Designing a nanobody against the putative monooxygenase YdhR

This site on YdhR, a putative monooxygenase from Pseudonocardia, posed a mixed chemical problem. Its helices placed greasy leucines beside glutamates and arginines, so a nanobody had to cover hydrophobic surface without stranding charged groups. All structures and binding outcomes described here were computed rather than measured.

Target sequence: MAAMQTFVITFRLHDMTDDGYRALRDELAPAFAELPGLLATVWLADAATGTFGGVHLFTDTGAADAFAESRLFRTVVLCPHLADLRVQRFTVDETTTRRTQPGIRIVPTGAITLWPTAGTRSG

Starting nanobody: QVQLQESGGGLVQAGGSLRLSCAASGGISNLKVLAWFRQAPGKAREFAAGILTLINLPDYEDSVKGRFTISRDNAKNTMYLQMNSLKPEDTAVYYCAASRNFWSWFQGEDTDFDYWGKGTQVTVSS

This is the structural model for those sequences.
């Protein structure tokens, strides 16, 4: 059965400047965007600790498995510039997540929702 | 216009070693993936080894992992394939390939590479 999956990947930088990481991230981002079954990616940064990463949401276990076997995943895991790498995979609690999905909120600066609100999963 | 030129092929006995070179010239400043493909007689051209230039990260086809090593000399704009413990099954024409598209790294198909050398023959006798 196809249950939504998420990867939480975090790391610190080794022998790479912040600009170097930005360049790597900019090259990786389109590859993530083209992954079959990727629904969303949230890129993480914590300047205080020098910790970075991403939260990657997949439509089902098949898509998540394919990502875990992909050269993209190997690129991340084997990159010599990513220290203290942690990879965690979770099944998404879709009901609770949907109930707590931020609605479209219009603030003075124009906020956008993290999740699509139309033409998406029914459920 | 990117131009790629292979050298270093030849005849070698099983268990031997060869080092292939691929010299690159032309508009080479934005090549993102460099790779070696090989084509055995009567077979499709297949990925053997590659390197992602931004982070100098190699990857290998399973049948050559541990025996082949890809490396670069940026000052000479040259890529190398050190082939050790060669087997008769390694007999093929070896092609240097390059791409300006990071995506070709993730797919690894010959159709994802735009620039190709003419190939160099490697023959491994038993």

Numbering runs sequentially along each chain rather than following an antibody scheme. Every swap was in the nanobody, and each step was built on, and compared with, the best design so far.

Step 1 combined L54A in CDR2 with F106Y in CDR3. L54 had rested on target L24, and F106 on target A31, R71 and L72. The pair was predicted to impair binding and was dropped. No reliable pose emerged, so the cause was uncertain: alanine may have covered too little, or tyrosine's hydroxyl may have been awkward to bury.

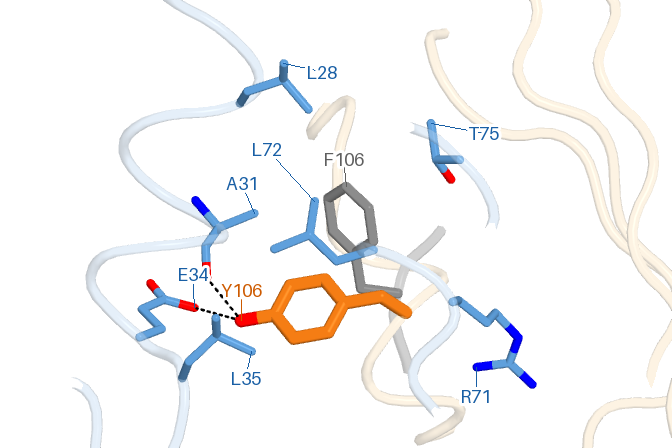
F106Y near target A31, R71 and L72, with the old side chain gray, the new one orange and target residues blue. Only one of the repeated predictions is pictured each time, with dashes for its possible hydrogen bonds; a bond that most other predictions lack is treated as absent in the text.

Step 2 made N101D and W103Q in CDR3. N101 had no consistent contact, while W103 lay against target A31 and E34. This variant was expected to be a stronger binder, and both swaps were kept. D101 still lacked a partner, but Q103 touched target P30 and A31 and hydrogen-bonded to the backbone of E27 and A31. An amide plausibly suited this polar spot better than a large ring, though the swaps were not separated here.

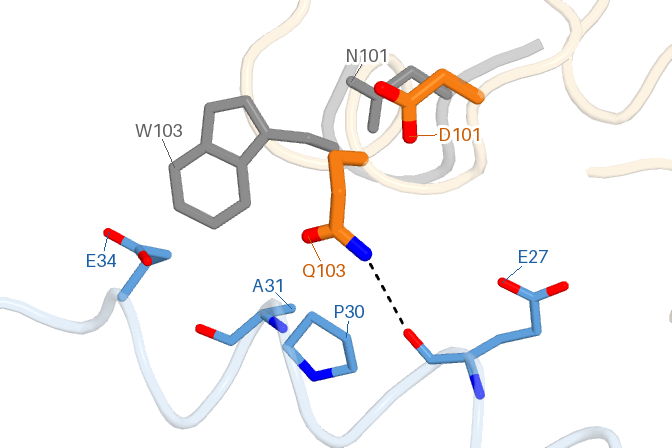
W103Q and N101D, with target E27, P30, A31 and E34.

Step 3 tried W105S and F106L. W105 had leaned on target R71, hydrogen-bonded to it through the backbone, and made another hydrogen bond to T75. F106 touched target A31 and L72. The swaps were predicted to weaken binding sharply and were discarded. The complex could not be placed with confidence, perhaps because losing two neighboring rings removed too much surface.

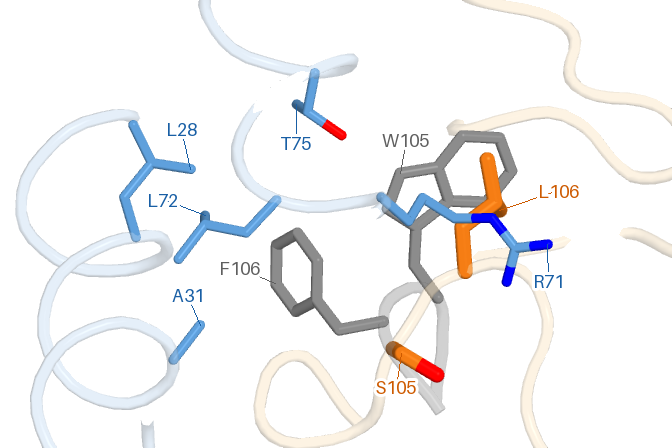
W105S and F106L laid onto the earlier design's pose, near target L28, R71, L72 and T75.

Step 4 paired F106L with D59L in CDR2. D59 had formed salt bridges with target R71 and R74, and F106 touched A31 and L72. The combination was predicted to be neutral and was not kept. L106 held both contacts, while L59 only lay against R71. New packing of binder L54 on target A23 and binder F102 on target A31 may have offset the missing salt bridges. The tolerance of leucine at 106 also cast suspicion on W105S in step 3.

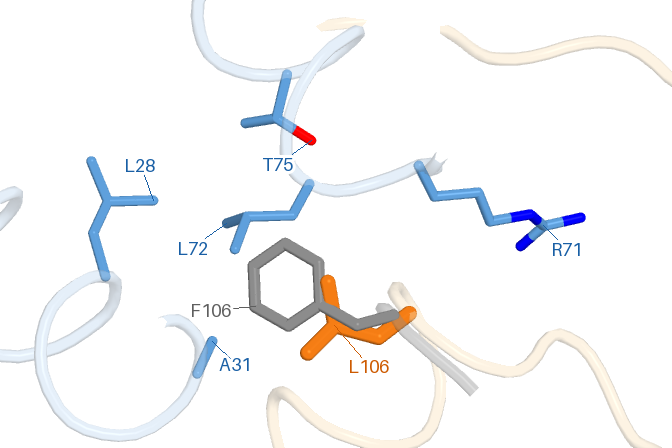
F106L near target L28, A31, R71, L72 and T75.

Step 5 introduced I28L in CDR1 and F102M in CDR3. I28 had no lasting contact, and F102 sat on target E27 and L28. Together they were predicted to boost binding and were carried forward. The new leucine also lacked a partner. M102 touched only E27, binder F106 now reached target L28, and Q103 lost its bond to the E27 backbone. Flexible methionine may have let the loop settle, but the contacts offered no clear explanation.

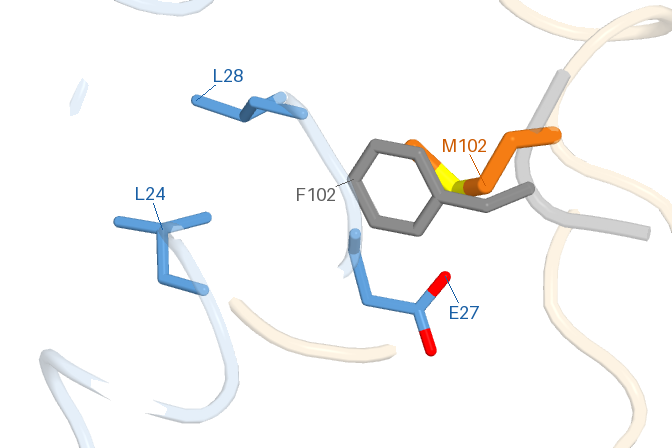
F102M beside target L24, E27 and L28.

Step 6 tested L57E in CDR2 and G108Y in CDR3. L57 had covered target T75 and L78, whereas G108 only grazed R71. The prediction was that this would diminish binding, so neither stayed. E57 lay against R74 and L78 without a salt bridge, and Y108 met R71. Other contacts shifted, with binder L54 leaving target L24 and I55 leaving H81. An unpaired charge beside L78, or a ring replacing glycine, could have been responsible.

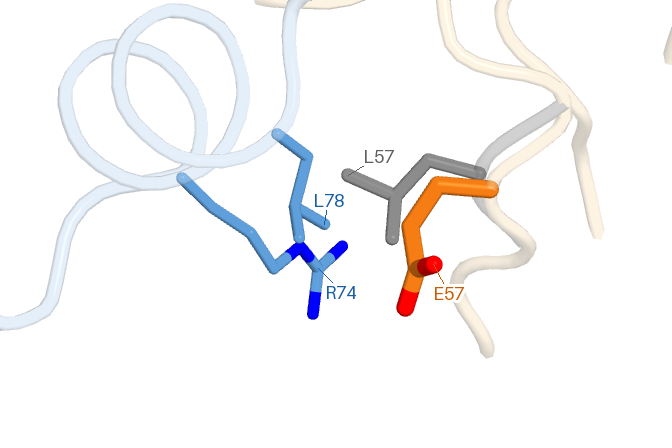
L57E near target R74 and L78, with the old binder laid onto the new pose.

Step 7 made D101N and Q107T in CDR3. D101 had no regular partner, and Q107 merely brushed target R71. These were predicted to be neutral and were not adopted. Neither replacement gained contacts. Since restoring N101 carried no evident cost, W103Q looked the likelier contributor in step 2.

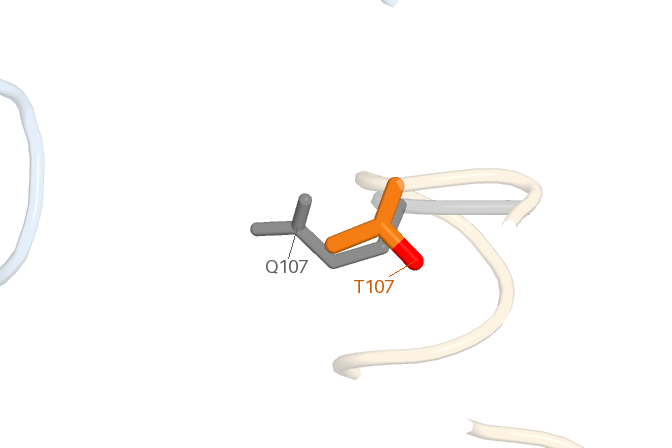
Q107T, with no target residue close enough to be drawn.

Step 8 brought in L54N and L57Q. L54 had touched target L24 and E27, and L57 touched T75 and L78. Predicted binding hardly changed, and both leucines stayed. N54 only skimmed L24, but Q57 kept both contacts and hydrogen-bonded to the T75 backbone. That bond, along with renewed bonds from binder Q103 to the target backbone, may have made up for the lost packing.

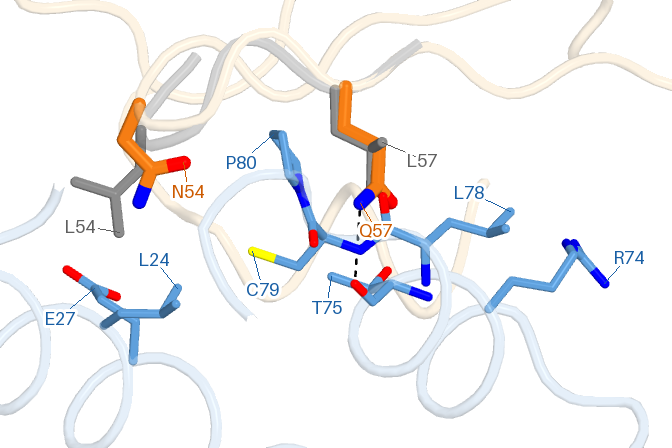
L54N and L57Q, with target L24, E27, T75 and L78.

Step 9 used L54W and I55L in CDR2. L54 had lain on target L24 and E27, and I55 on the target's loop residues C79 and H81. This was expected to be about as strong a binder and was set aside. W54 reached the same partners despite its size, while L55 kept only C79. Position 54 apparently had room to spare, but extra bulk brought no evident reward.

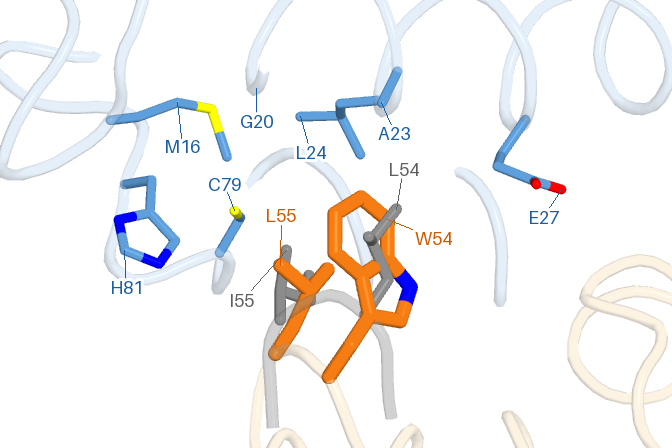
L54W and I55L, with target L24, E27, C79 and H81.

Step 10 combined L57G and F106Y. L57 had covered target T75 and L78, and F106 covered L28, A31 and L72. The pair was predicted to be highly deleterious and was rejected. There was no trustworthy pose to inspect. Glycine removed the side chain that covered L78, and tyrosine again brought a hydroxyl to a greasy patch, so either could have contributed.

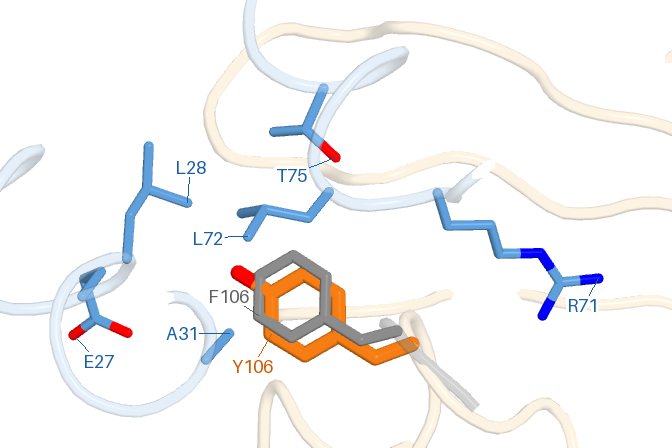
F106Y among target L28, A31, R71, L72 and T75.

Step 11 changed the same two residues, with the same contacts, through L57V and F106L. A much weaker binder was expected, and the swaps were dropped. V57 kept target L78 but lost T75, and L106 kept A31 and L72 but lost L28. Because F106L had been tolerated in step 4, the shorter valine was the likelier cause, although the background now differed.

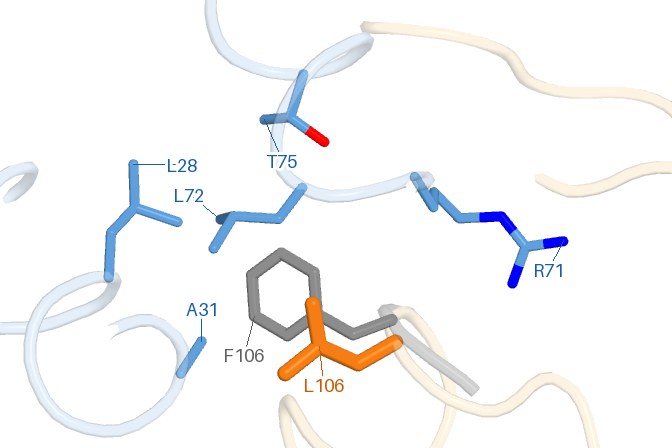
F106L beside target L28, A31, L72 and T75.

Step 12 tried I55V and L57H. I55 had touched target C79 and H81, and L57 touched T75 and L78. These were predicted to impair binding severely and were not retained. V55 kept its partners and added L24, whereas H57 lost T75. That suggested a rigid, polar ring fitted position 57 poorly.

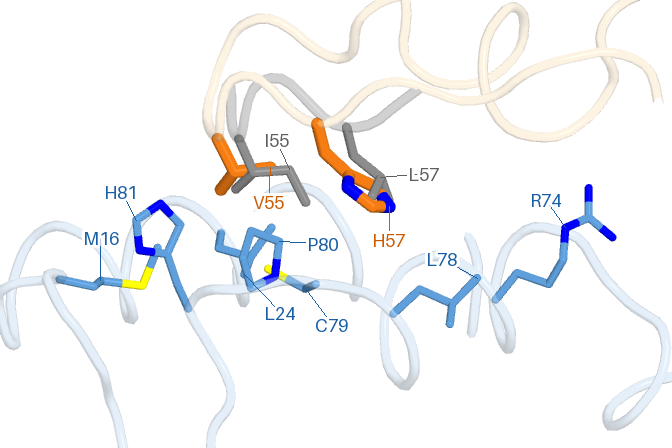
I55V and L57H, with target L24, L78, C79 and H81.

Step 13 made L54M and F106I. L54 had rested on target L24 and E27, and F106 on L28, A31 and L72. The swaps were predicted to strengthen binding, and both were carried forward. M54 extended to target A23 while keeping the old partners. I106 held A31 and L72, and binder M102 took over target L28. Methionine's reach and a compact side chain at 106 may have improved the fit, though neither was tested alone.

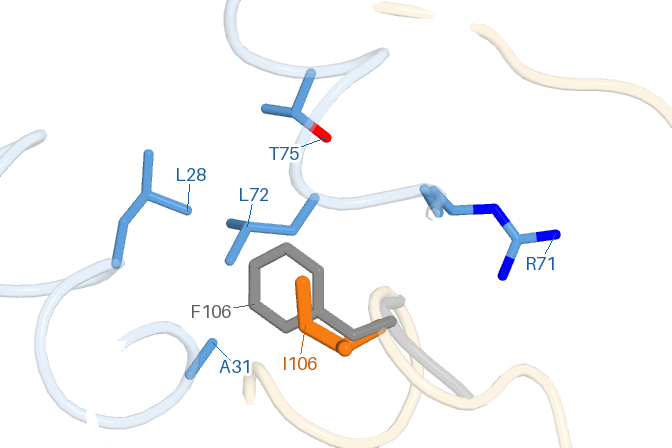
F106I near target L28, A31, R71, L72 and T75.

Step 14 paired L52N in CDR2 with Q103R. L52 had only grazed target T75, and Q103 by then hydrogen-bonded to target E34. The pair was predicted to diminish binding and was discarded. R103 formed a salt bridge with E34 and N52 still grazed T75, but binder M54 lost target A23. An exposed salt bridge may have added little, or asparagine may have unsettled CDR2.

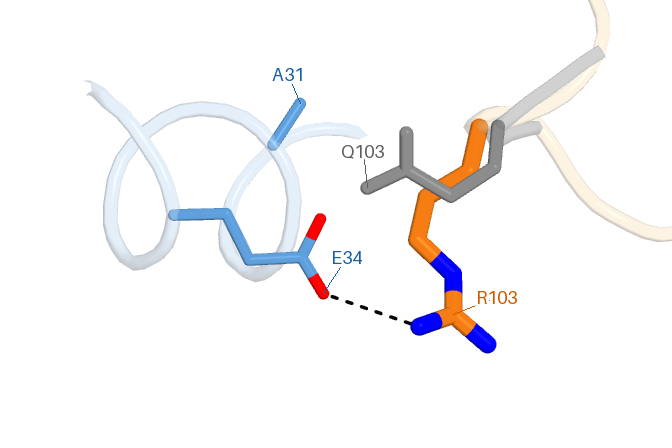
Q103R beside target A31 and E34.

Step 15 tested L57I and D59N. L57 had covered target T75 and L78, while D59 formed salt bridges with R71 and R74. This variant was expected to be a far weaker binder and was dropped. I57 kept both contacts and added P80, but N59 made only a hydrogen bond to R74. Binder M102 also lost target L28, and W105 stopped packing on R71. Losing the charge could have mattered, but step 4 had tolerated that, so isoleucine's different branching was also suspect.

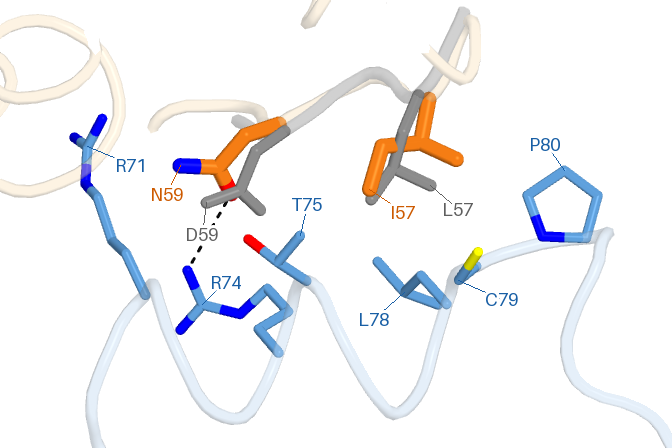
L57I and D59N, with target R71, R74, T75, L78 and P80.

The best design overall came from step 13 and carried I28L, L54M, N101D, F102M, W103Q and F106I. It was predicted to be a far stronger binder than the start, with a confidently modelled interface.

Final nanobody: QVQLQESGGGLVQAGGSLRLSCAASGGLSNLKVLAWFRQAPGKAREFAAGILTMINLPDYEDSVKGRFTISRDNAKNTMYLQMNSLKPEDTAVYYCAASRDMQSWIQGEDTDFDYWGKGTQVTVSS

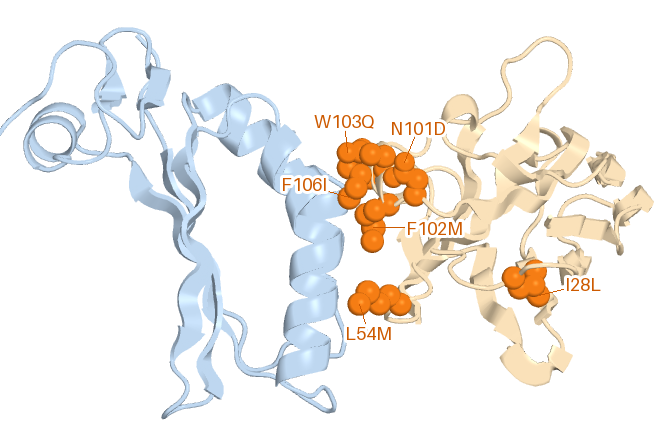
The final complex, with the target pale blue, the binder pale orange and side chains that differ from the start as orange spheres.

For this target, the predictions favored flexible or compact hydrophobic side chains: binder M54 over target A23, L24 and E27, M102 over E27 and L28, I106 on A31 and L72, and I55 against L24, C79 and H81. They favored keeping binder L57 across target T75 and L78, where only glutamine appeared without a predicted loss, and W105 against R71 and T75. Polar groups belonged beside the target's charges, with binder K32 at E27, Q103 at E34, and D59 at R71 and R74, although that aspartate was not always needed. Designs carrying tyrosine at 106, serine at 105, arginine at 103, or glycine, valine, isoleucine, histidine or glutamate at 57 all fared worse, making these choices to avoid, with the caveat that each came paired with another swap.